The starting design is an antibody Fv set against an anti-sigma factor antagonist from Amycolatopsis suaedae, on a surface made largely of loops and neighbouring strands. All structures and binding outcomes here come from a model, and none has been measured.

Target: MPMSHLACYSRADEEATVLVVSGDVDTVTAPALAGQIRARLTTPASTVVVDLDRVAFLGVSGLRVLISAYRQARRDGVDLRIAATSGRIRHYLTVAGLSPALR

Starting design: VH: EVQLQQSGAELVKPGASVKLSCKASGYTFTSFNMHWVKQRPGRGLEWIGRINTDSGIKKYNLKFKSKATLTVDKPSSTAYMQLSSLTSEDSAVYYCARIPSTPAAKSRYWGQGTTLTVSS VL: QAVVTQESALTTSPGETVTLTCRSSTGAITTGHYVNWVQEKPRHLFTGLIGGTSKRFPGVPARFSGSLIGNKAALTITGAQTEDEAIYFCALTYGRDTVFGGGTKLTVL

A model of the two together, with the target as the first chain:
């Protein structure tokens, strides 16, 4: 099996921190994504955007990370949004109950 | 030109509630959080909280969580703060403000303030 | 909850350089904090000067600069002018909490 890869970087918008995610989110890489999102949930920004437009694969472990992050953001008064233009990924997120976070 | 126009001075009795307003103009209201700040003489400034004007998600200073309620009305581009169970400690000038919160922020604006006097 | 401390008062003269500081009770102020500096003039006239530690907002005179010095945030006025007489607040945002300092009254004689 080829090794999966995940790359993340972030940028600031006026009212948001944007975390851009590339590659695969699977059992191997999901913990790294969780850490990256957690780090942005502690920044001063009141809005955090997780941008999945460069994600090739989003597995169940990735969905679990996003659900947990969404719930934590709500508890912390942070607006967590998920950006995805792929219809397949948007559908997967919707079925997982993350349609309120979709951009 | 960006403006944050606050409602006029209020004189209220202890135990009452009051709802202060902040009407925004000159920008896209839902693109920026609205903050509320309290100022008493000799006490400096106290951050009350903020509201995401698009989602309605709020964050309060713990000191004010049972005192203040932040809301918005998107069609009128107006933010509101309700203060409940008023006491003399609530007498202050209250500001709405766009306070920068990221390195990319280019803007800051303060309303003119609303004076609240709580008197028997 | 953090306590943010500023000098209560400072006196300077026109043309002098003065530095105001802002310190957190919870530890060093770092680039992980978002530091704002706000000027208050009479009749509750608030003007944002500096955001993000060092970024001057449009229209703010170049004599105002912000930085981190040691464990503190600093506002430096290089060549103070009489109209700079005001109260200066720092606001410190970290982990979603915003705390204002008590303010520094700057007198320019």
């Amino acid at each position: 099996m080829p090794m999966s890869h995940l790359a993340c970087y972030s940028r600031a918008d006026e009212e948001a921190t944007v975390l851009v995610v590339s590659g695969d989110v699977d059992t191997v890489t999901a913990p790294a994504l969780a850490g990256q999102i957690r780090a942005r949930l502690t920044t001063p920004a009141s809005t955090v955007v997780v941008d999945l437009d460069r994600v090739a694969f989003l597995g169940v472990s990735g969905l679990r990370v996003l659900i947990s992050a969404y719930r934590q953001a709500r508890r912390d008064g942070v607006d967590l949004r998920i950006a995805a233009t792929s219809g397949r990924i948007r559908h997967y997120l919707t079925v997982a109950g993350l349609s309120p976070a979709l951009r | 030109e960006v403006q944050l126009q606050q409602s006029g001075a209020e004189l209220v009795k202890p135990g009452a509630s009051v709802k202060l307003s902040c009407k925004a103009s000159g920008y896209t209201f839902t693109s920026f959080n609205m903050h509320w700040v309290k100022q008493r003489p000799g006490r400096g400034l106290e951050w009350i909280g903020r509201i995401n004007t698009d989602s309605g998600i709020k964050k309060y200073n713990l000191k004010f969580k049972s005192k203040a309620t932040l809301t918005v009305d998107k069609p009128s581009s107006t933010a509101y703060m309700q203060l409940s169970s008023l006491t003399s400690e609530d007498s202050a000038v209250y500001y709405c403000a766009r306070i920068p919160s990221t390195p990319a922020a280019k803007s800051r604006y303060w309303g003119q303030g609303t004076t609240l006097t709580v008197s028997s | 909850q953090a306590v943010v401390t500023q000098e209560s008062a400072l006196t300077t003269s026109p043309g002098e350089t003065v530095t105001l500081t802002c310190r957190s009770s919870t530890g060093a102020i770092t680039t992980g904090h978002y530091v704002n500096w706000v000027q208050e003039k009479p009749r509750h006239l608030f003007t944002g000067l500096i955001g993000g530690t060092s970024k001057r907002f449009p229209g703010v005179p170049a004599r105002f600069s912000g930085s981190l010095i040691g464990n503190k945030a600093a506002l430096t006025i290089t060549g103070a002018q009489t109209e700079d007489e005001a109260i200066y607040f720092c606001a410190l945002t970290y982990g979603r909490d915003t705390v204002f300092g008590g303010g520094t009254k700057l007198t320019v004689l």

Numbering is sequential along each chain. In CDR-H3, heavy Thr102 hydrogen-bonds to the backbone of target Asp13 and Glu14, while heavy Asn33 of CDR-H1 bonds to target Glu15 and Ser46. CDR-H2 lies along the target from Gly77 to Arg81, with heavy Asp54 forming a salt bridge to that arginine. Light Tyr34 and Thr93 rest against target Pro44, and light Arg96 bonds to the nearby backbone. Each variant is made from the working design, the best one so far, and compared with it.

The heavy S101T variant is predicted to match the starting design. This CDR-H3 serine only grazes target Glu14, Glu15, Pro44 and Ala45, and threonine is similarly peripheral, so its extra methyl group seems to add little. Heavy Ile57 also loses its packing against target Arg74. Serine stays.

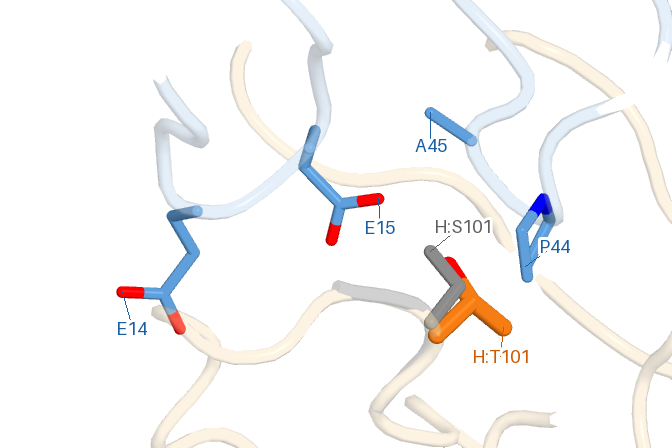
Heavy S101T, with the old side chain gray, the new one orange, and target Glu14, Glu15, Pro44 and Ala45 blue. Each close-up shows one of several predicted models, with close polar atoms joined by dashes; some don't hold up in repeat predictions, and the text doesn't count them.

For heavy A105L, the computed effect is a decrease in binding. The alanine, also in CDR-H3, just brushes target Glu14, and with leucine the model cannot place the binder reliably. The loop may lack room for a larger side chain, though so faint a contact cannot settle the cause.

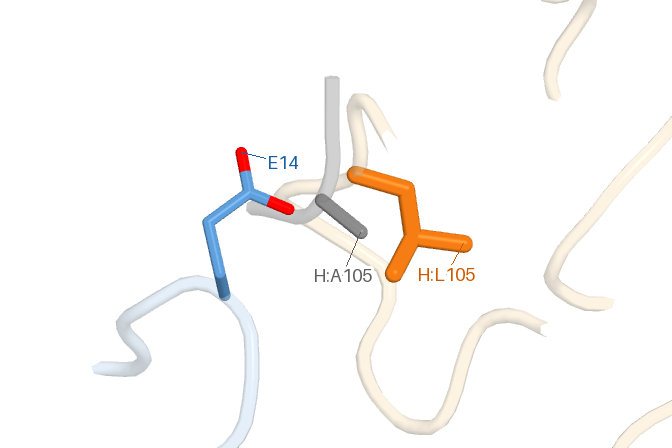
Heavy A105L beside target Glu14.

Predicted affinity for the heavy R50Y/light Y34G variant falls sharply. Heavy Arg50 lies against target Ser46 and hydrogen-bonds to the backbone of Gly77, while the ring of light Tyr34 covers target Pro44. The variant has no dependable docked structure. Losing either the guanidinium group or the ring could hurt, and this pairing cannot separate them.

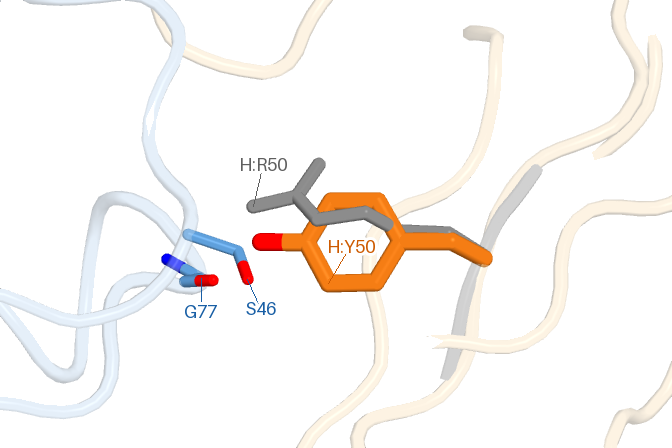
Heavy R50Y, laid onto the earlier design's pose, with target Ser46 and Gly77.

Light R96I, placed in the working design, leaves modelled binding about where it was. The CDR-L3 arginine bonds to the backbone of target Leu41, Thr43 and Ala45 and touches Val78. Isoleucine cannot make those bonds and instead packs against target Asp76, Gly77 and Val78. Packing may offset the lost polar contacts, but the change is not kept.

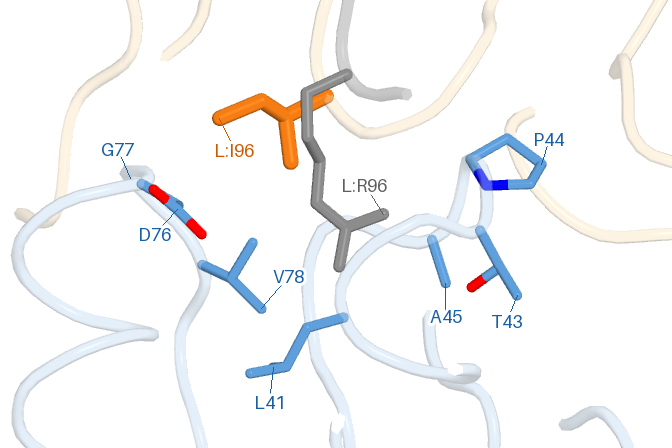
Light R96I among target Leu41, Thr43, Ala45, Asp76, Gly77 and Val78.

Consider heavy T102H: expected affinity is greatly lowered. Threonine bonds to the backbone of target Asp13 and Glu14 while fitting against Glu14, Glu15 and Ala16. With histidine, the binder's position becomes uncertain. A small hydroxyl-bearing residue can approach a backbone closely, and an imidazole ring probably cannot fit the same space.

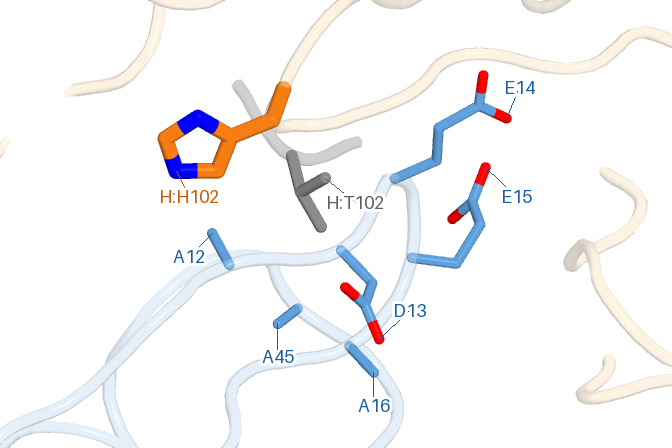
Heavy T102H with target Ala12 through Ala16 and Ala45.

In this model, heavy S101P/light Y34D appears to leave the binder far worse at binding the target. The serine has only glancing contacts, whereas the tyrosine rests on target Pro44, and no trustworthy arrangement emerges for their replacements. Proline may distort CDR-H3, and aspartate offers charge to a nonpolar ring. Either or both could be responsible.

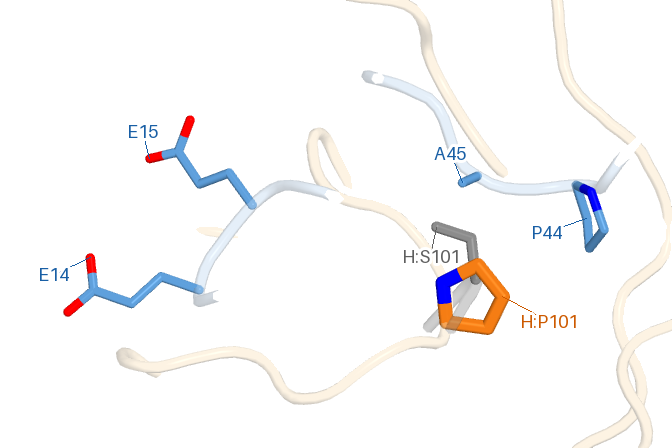
Heavy S101P near target Glu14, Glu15, Pro44 and Ala45.

The heavy R50S variant is predicted to underperform the working design. The model finds no convincing placement for it, and serine is presumably too short to reach target Ser46 and the Gly77 backbone as arginine does. Because this change stands alone, it suggests that the CDR-H2 arginine matters in itself.

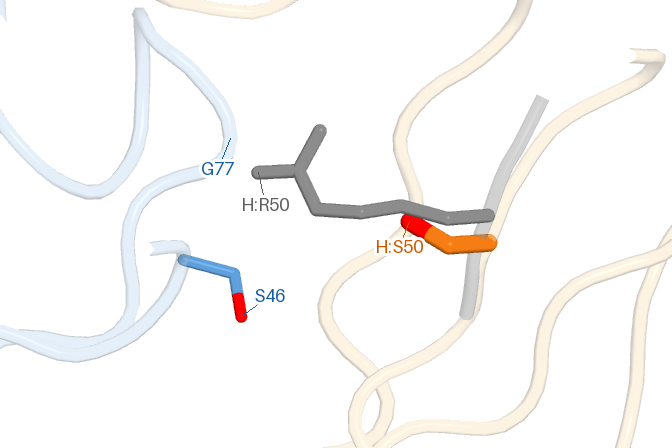
Heavy R50S with target Ser46 and Gly77.

For light R96H, the model returns an increase in binding. Histidine keeps arginine's bonds to the backbone of target Leu41 and Ala45 and its contact with Val78, gives up the bond to Thr43, and adds packing against Asp76. A compact polar ring may combine some of the packing that isoleucine offers with the hydrogen bonding it lacks. This change enters the working design.

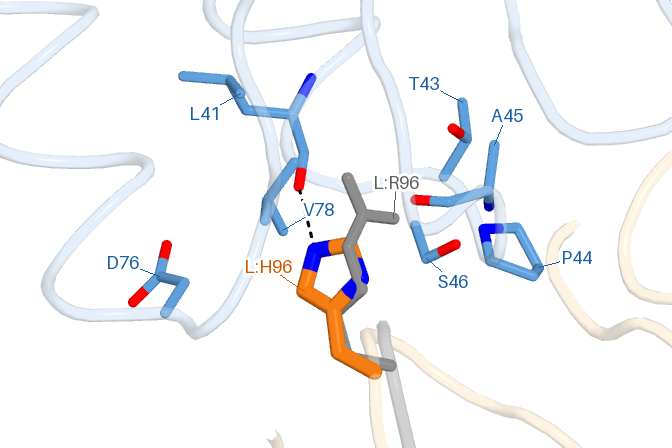
Light R96H among target Leu41, Thr43, Ala45, Asp76 and Val78.

Predicted affinity for the heavy A104R variant goes down. Like the CDR-H3 alanine it replaces, arginine sits against target Ala12 and Asp13, and it adds a bond to the Ala12 backbone. Heavy Ser101 gains a bond to target Glu15, but heavy Thr102 loses its packing on target Ala16. That loss, or the cost of ordering a long side chain, may outweigh the new bonds.

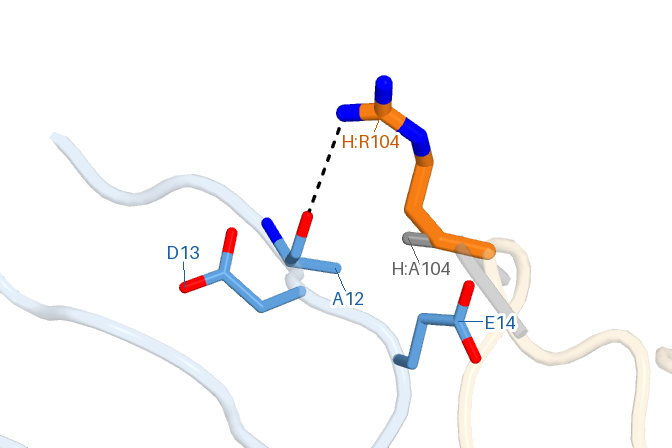
Heavy A104R beside target Ala12, Asp13 and Glu14.

Heavy N52R/light H33I, introduced into the working design, shifts computed binding strongly for the worse. Heavy Asn52 in CDR-H2 hydrogen-bonds to target Asp79, while light His33 in CDR-L1 scarcely reaches target Pro44. The variant cannot be positioned with confidence. Arginine may be too long for this spot despite its complementary charge, but neither change is tested alone.

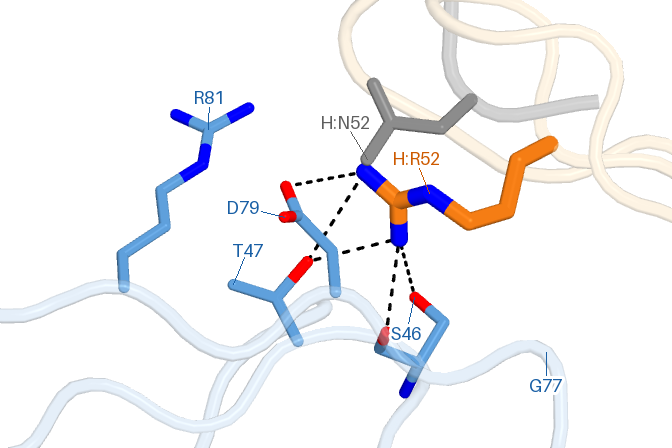
Heavy N52R with target Ser46, Thr47, Gly77, Asp79 and Arg81.

Consider heavy R108S: relative to the working design, predicted affinity is raised. Neither residue at this CDR-H3 position makes lasting contact with the target. Elsewhere, heavy Pro103 settles against target Ala12 and light His96 gains a bond to the backbone of target Thr43, while the backbone of heavy Lys106 loses its bond to target Glu14. The benefit is presumably indirect, perhaps through the way the loop sits. The change is carried forward.

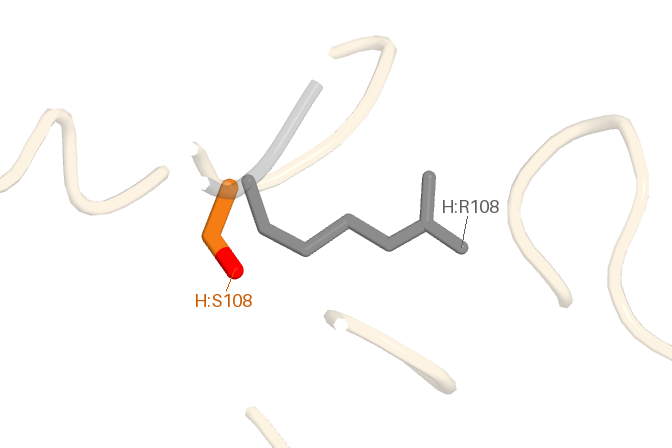
Heavy R108S, with no target residue near enough to be drawn.

In this model, light Y34F appears to leave binding no better or worse. Phenylalanine covers target Pro44 as tyrosine does, which suggests that the aromatic ring does the work and the hydroxyl is dispensable. Heavy Thr102 loses its packing against target Glu14 at no evident cost. Tyrosine stays.

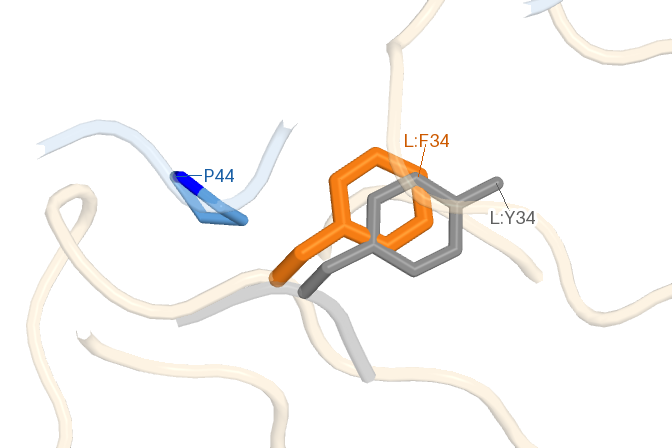
Light Y34F against target Pro44.

The heavy S55R/S101A variant is predicted to outperform the working design. In CDR-H2, heavy Ser55 only skims target Asp79 and Arg103, whereas arginine forms a salt bridge with Asp79 and lies against target Arg81 despite their like charges. Heavy Ala101 turns a marginal contact with target Pro44 into real packing. Meanwhile heavy Ile57 and Thr102 lose packing against target Val78 and Glu14, respectively. Both the charge pairing and the nonpolar contact are plausible gains, but their shares are unknown. Both changes join the working design.

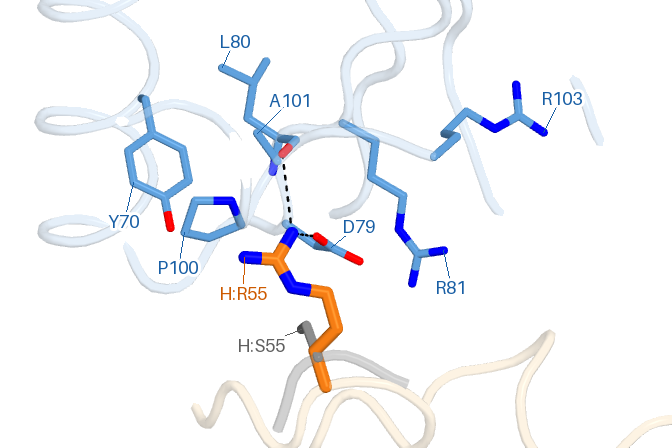
Heavy S55R with target residues including Asp79, Arg81 and Arg103.

For light Y34K, the computed effect is a large decrease in binding. Lysine still touches target Pro44, but heavy Asn52 trades target Asp79 for Ser46 and Thr47, and heavy Thr102 stops packing against target Glu15. Since phenylalanine is tolerated here, the likely lesson is that a flexible, charged chain cannot stand in for a flat ring against proline.

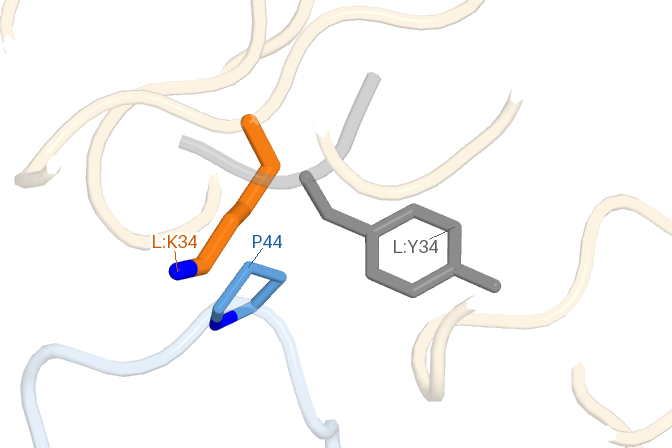
Light Y34K against target Pro44.

Predicted affinity for the heavy R55E/light G95N variant drops steeply. Glutamate removes the salt bridge and puts a negative charge beside target Asp79. In CDR-L3, light Asn95 stays at the fringe of target Thr42 and Thr43, much as glycine does, and light His96 gains a bond to the backbone of target Pro44. Repulsion is the readier explanation, although a cost from replacing glycine cannot be excluded.

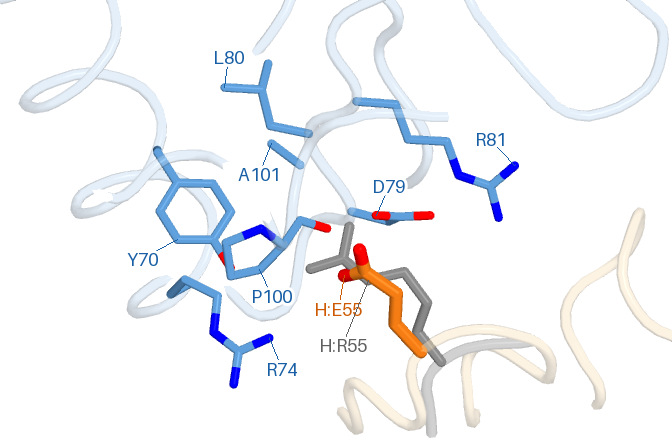
Heavy R55E with target residues including Arg74, Asp79 and Arg81.

Heavy N33T, placed in the working design, leaves expected binding essentially unchanged. Threonine keeps this CDR-H1 position's hydrogen bonds to target Glu15 and Ser46, including the one from its own backbone to Glu15, though asparagine's packing on Glu15 is lost. Another small polar residue apparently serves as well. Asparagine is retained.

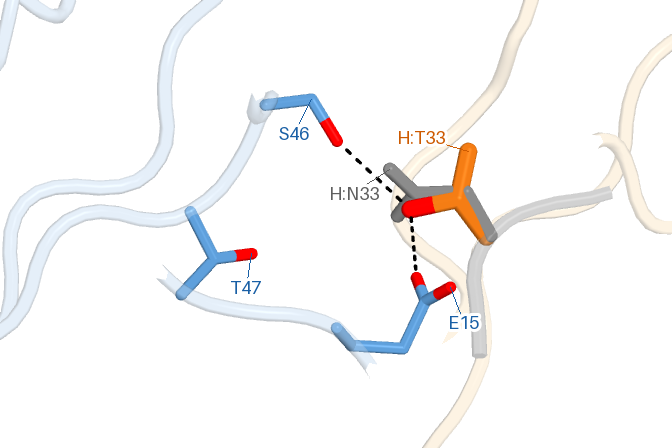
Heavy N33T with target Glu15, Ser46 and Thr47.

Consider heavy R50K: modelled affinity is lowered by a wide margin. Lysine bonds to target Ser46 but lacks arginine's bond to the Gly77 backbone, and light His96 loses its bonds to the backbone of target Thr43 and Ala45. Positive charge alone seems insufficient. Together with the serine result, this points to the reach and bonding geometry of the guanidinium group.

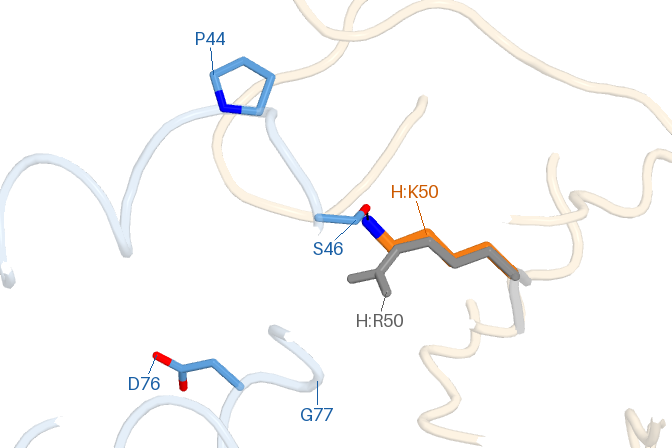
Heavy R50K with target Pro44, Ser46, Asp76 and Gly77.

In this model, heavy N33L appears to make the binder much worse at binding the target. Leucine touches target Ser46 but makes none of asparagine's hydrogen bonds to Glu15 and Ser46, and heavy Arg50, Thr102 and Pro103 each lose some packing. Given that threonine is tolerated, this position probably needs a small side chain able to satisfy those polar groups.

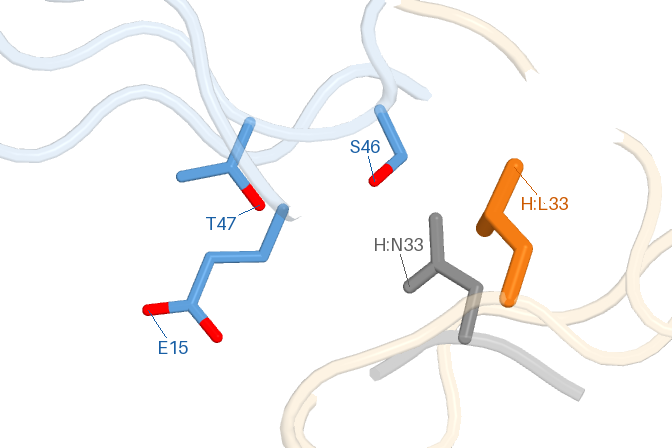
Heavy N33L with target Glu15, Ser46 and Thr47.

The best design overall carries heavy S55R/S101A/R108S and light R96H. It is predicted to bind far better than the starting design, and its interface is modelled with confidence.

Final design: VH: EVQLQQSGAELVKPGASVKLSCKASGYTFTSFNMHWVKQRPGRGLEWIGRINTDRGIKKYNLKFKSKATLTVDKPSSTAYMQLSSLTSEDSAVYYCARIPATPAAKSSYWGQGTTLTVSS VL: QAVVTQESALTTSPGETVTLTCRSSTGAITTGHYVNWVQEKPRHLFTGLIGGTSKRFPGVPARFSGSLIGNKAALTITGAQTEDEAIYFCALTYGHDTVFGGGTKLTVL

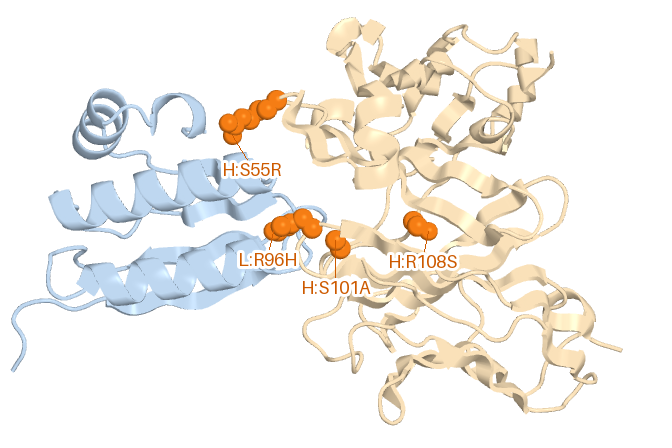
The whole final complex, with the target pale blue, the binder pale orange, and side chains that differ from the start as orange spheres.

Against this target, the predictions favor well-fitted hydrogen bonds to its loops. They prefer threonine at heavy 102 for the backbone of target Asp13 and Glu14, asparagine or threonine at heavy 33 for target Glu15 and Ser46, and arginine at heavy 50 for the backbone of target Gly77. At light 96 they prefer histidine, which bonds to the backbone of target Leu41, Thr43 and Ala45 while packing against Val78.

Target Pro44 is best met by tyrosine or phenylalanine at light 34. Target Asp79 and Arg81 are matched by heavy Asn52 and the complementary charges of heavy Arg55 and Asp54, although the gain with heavy Arg55 is seen only alongside heavy Ala101. Away from direct contact, serine is favored over arginine at heavy 108.

The predictions argue against histidine at heavy 102, long side chains in place of the alanines at heavy 104 and 105, leucine at heavy 33, lysine at light 34, and probably an acid at heavy 55. They also argue against replacing heavy Arg50, where even lysine, with the same charge, falls far short.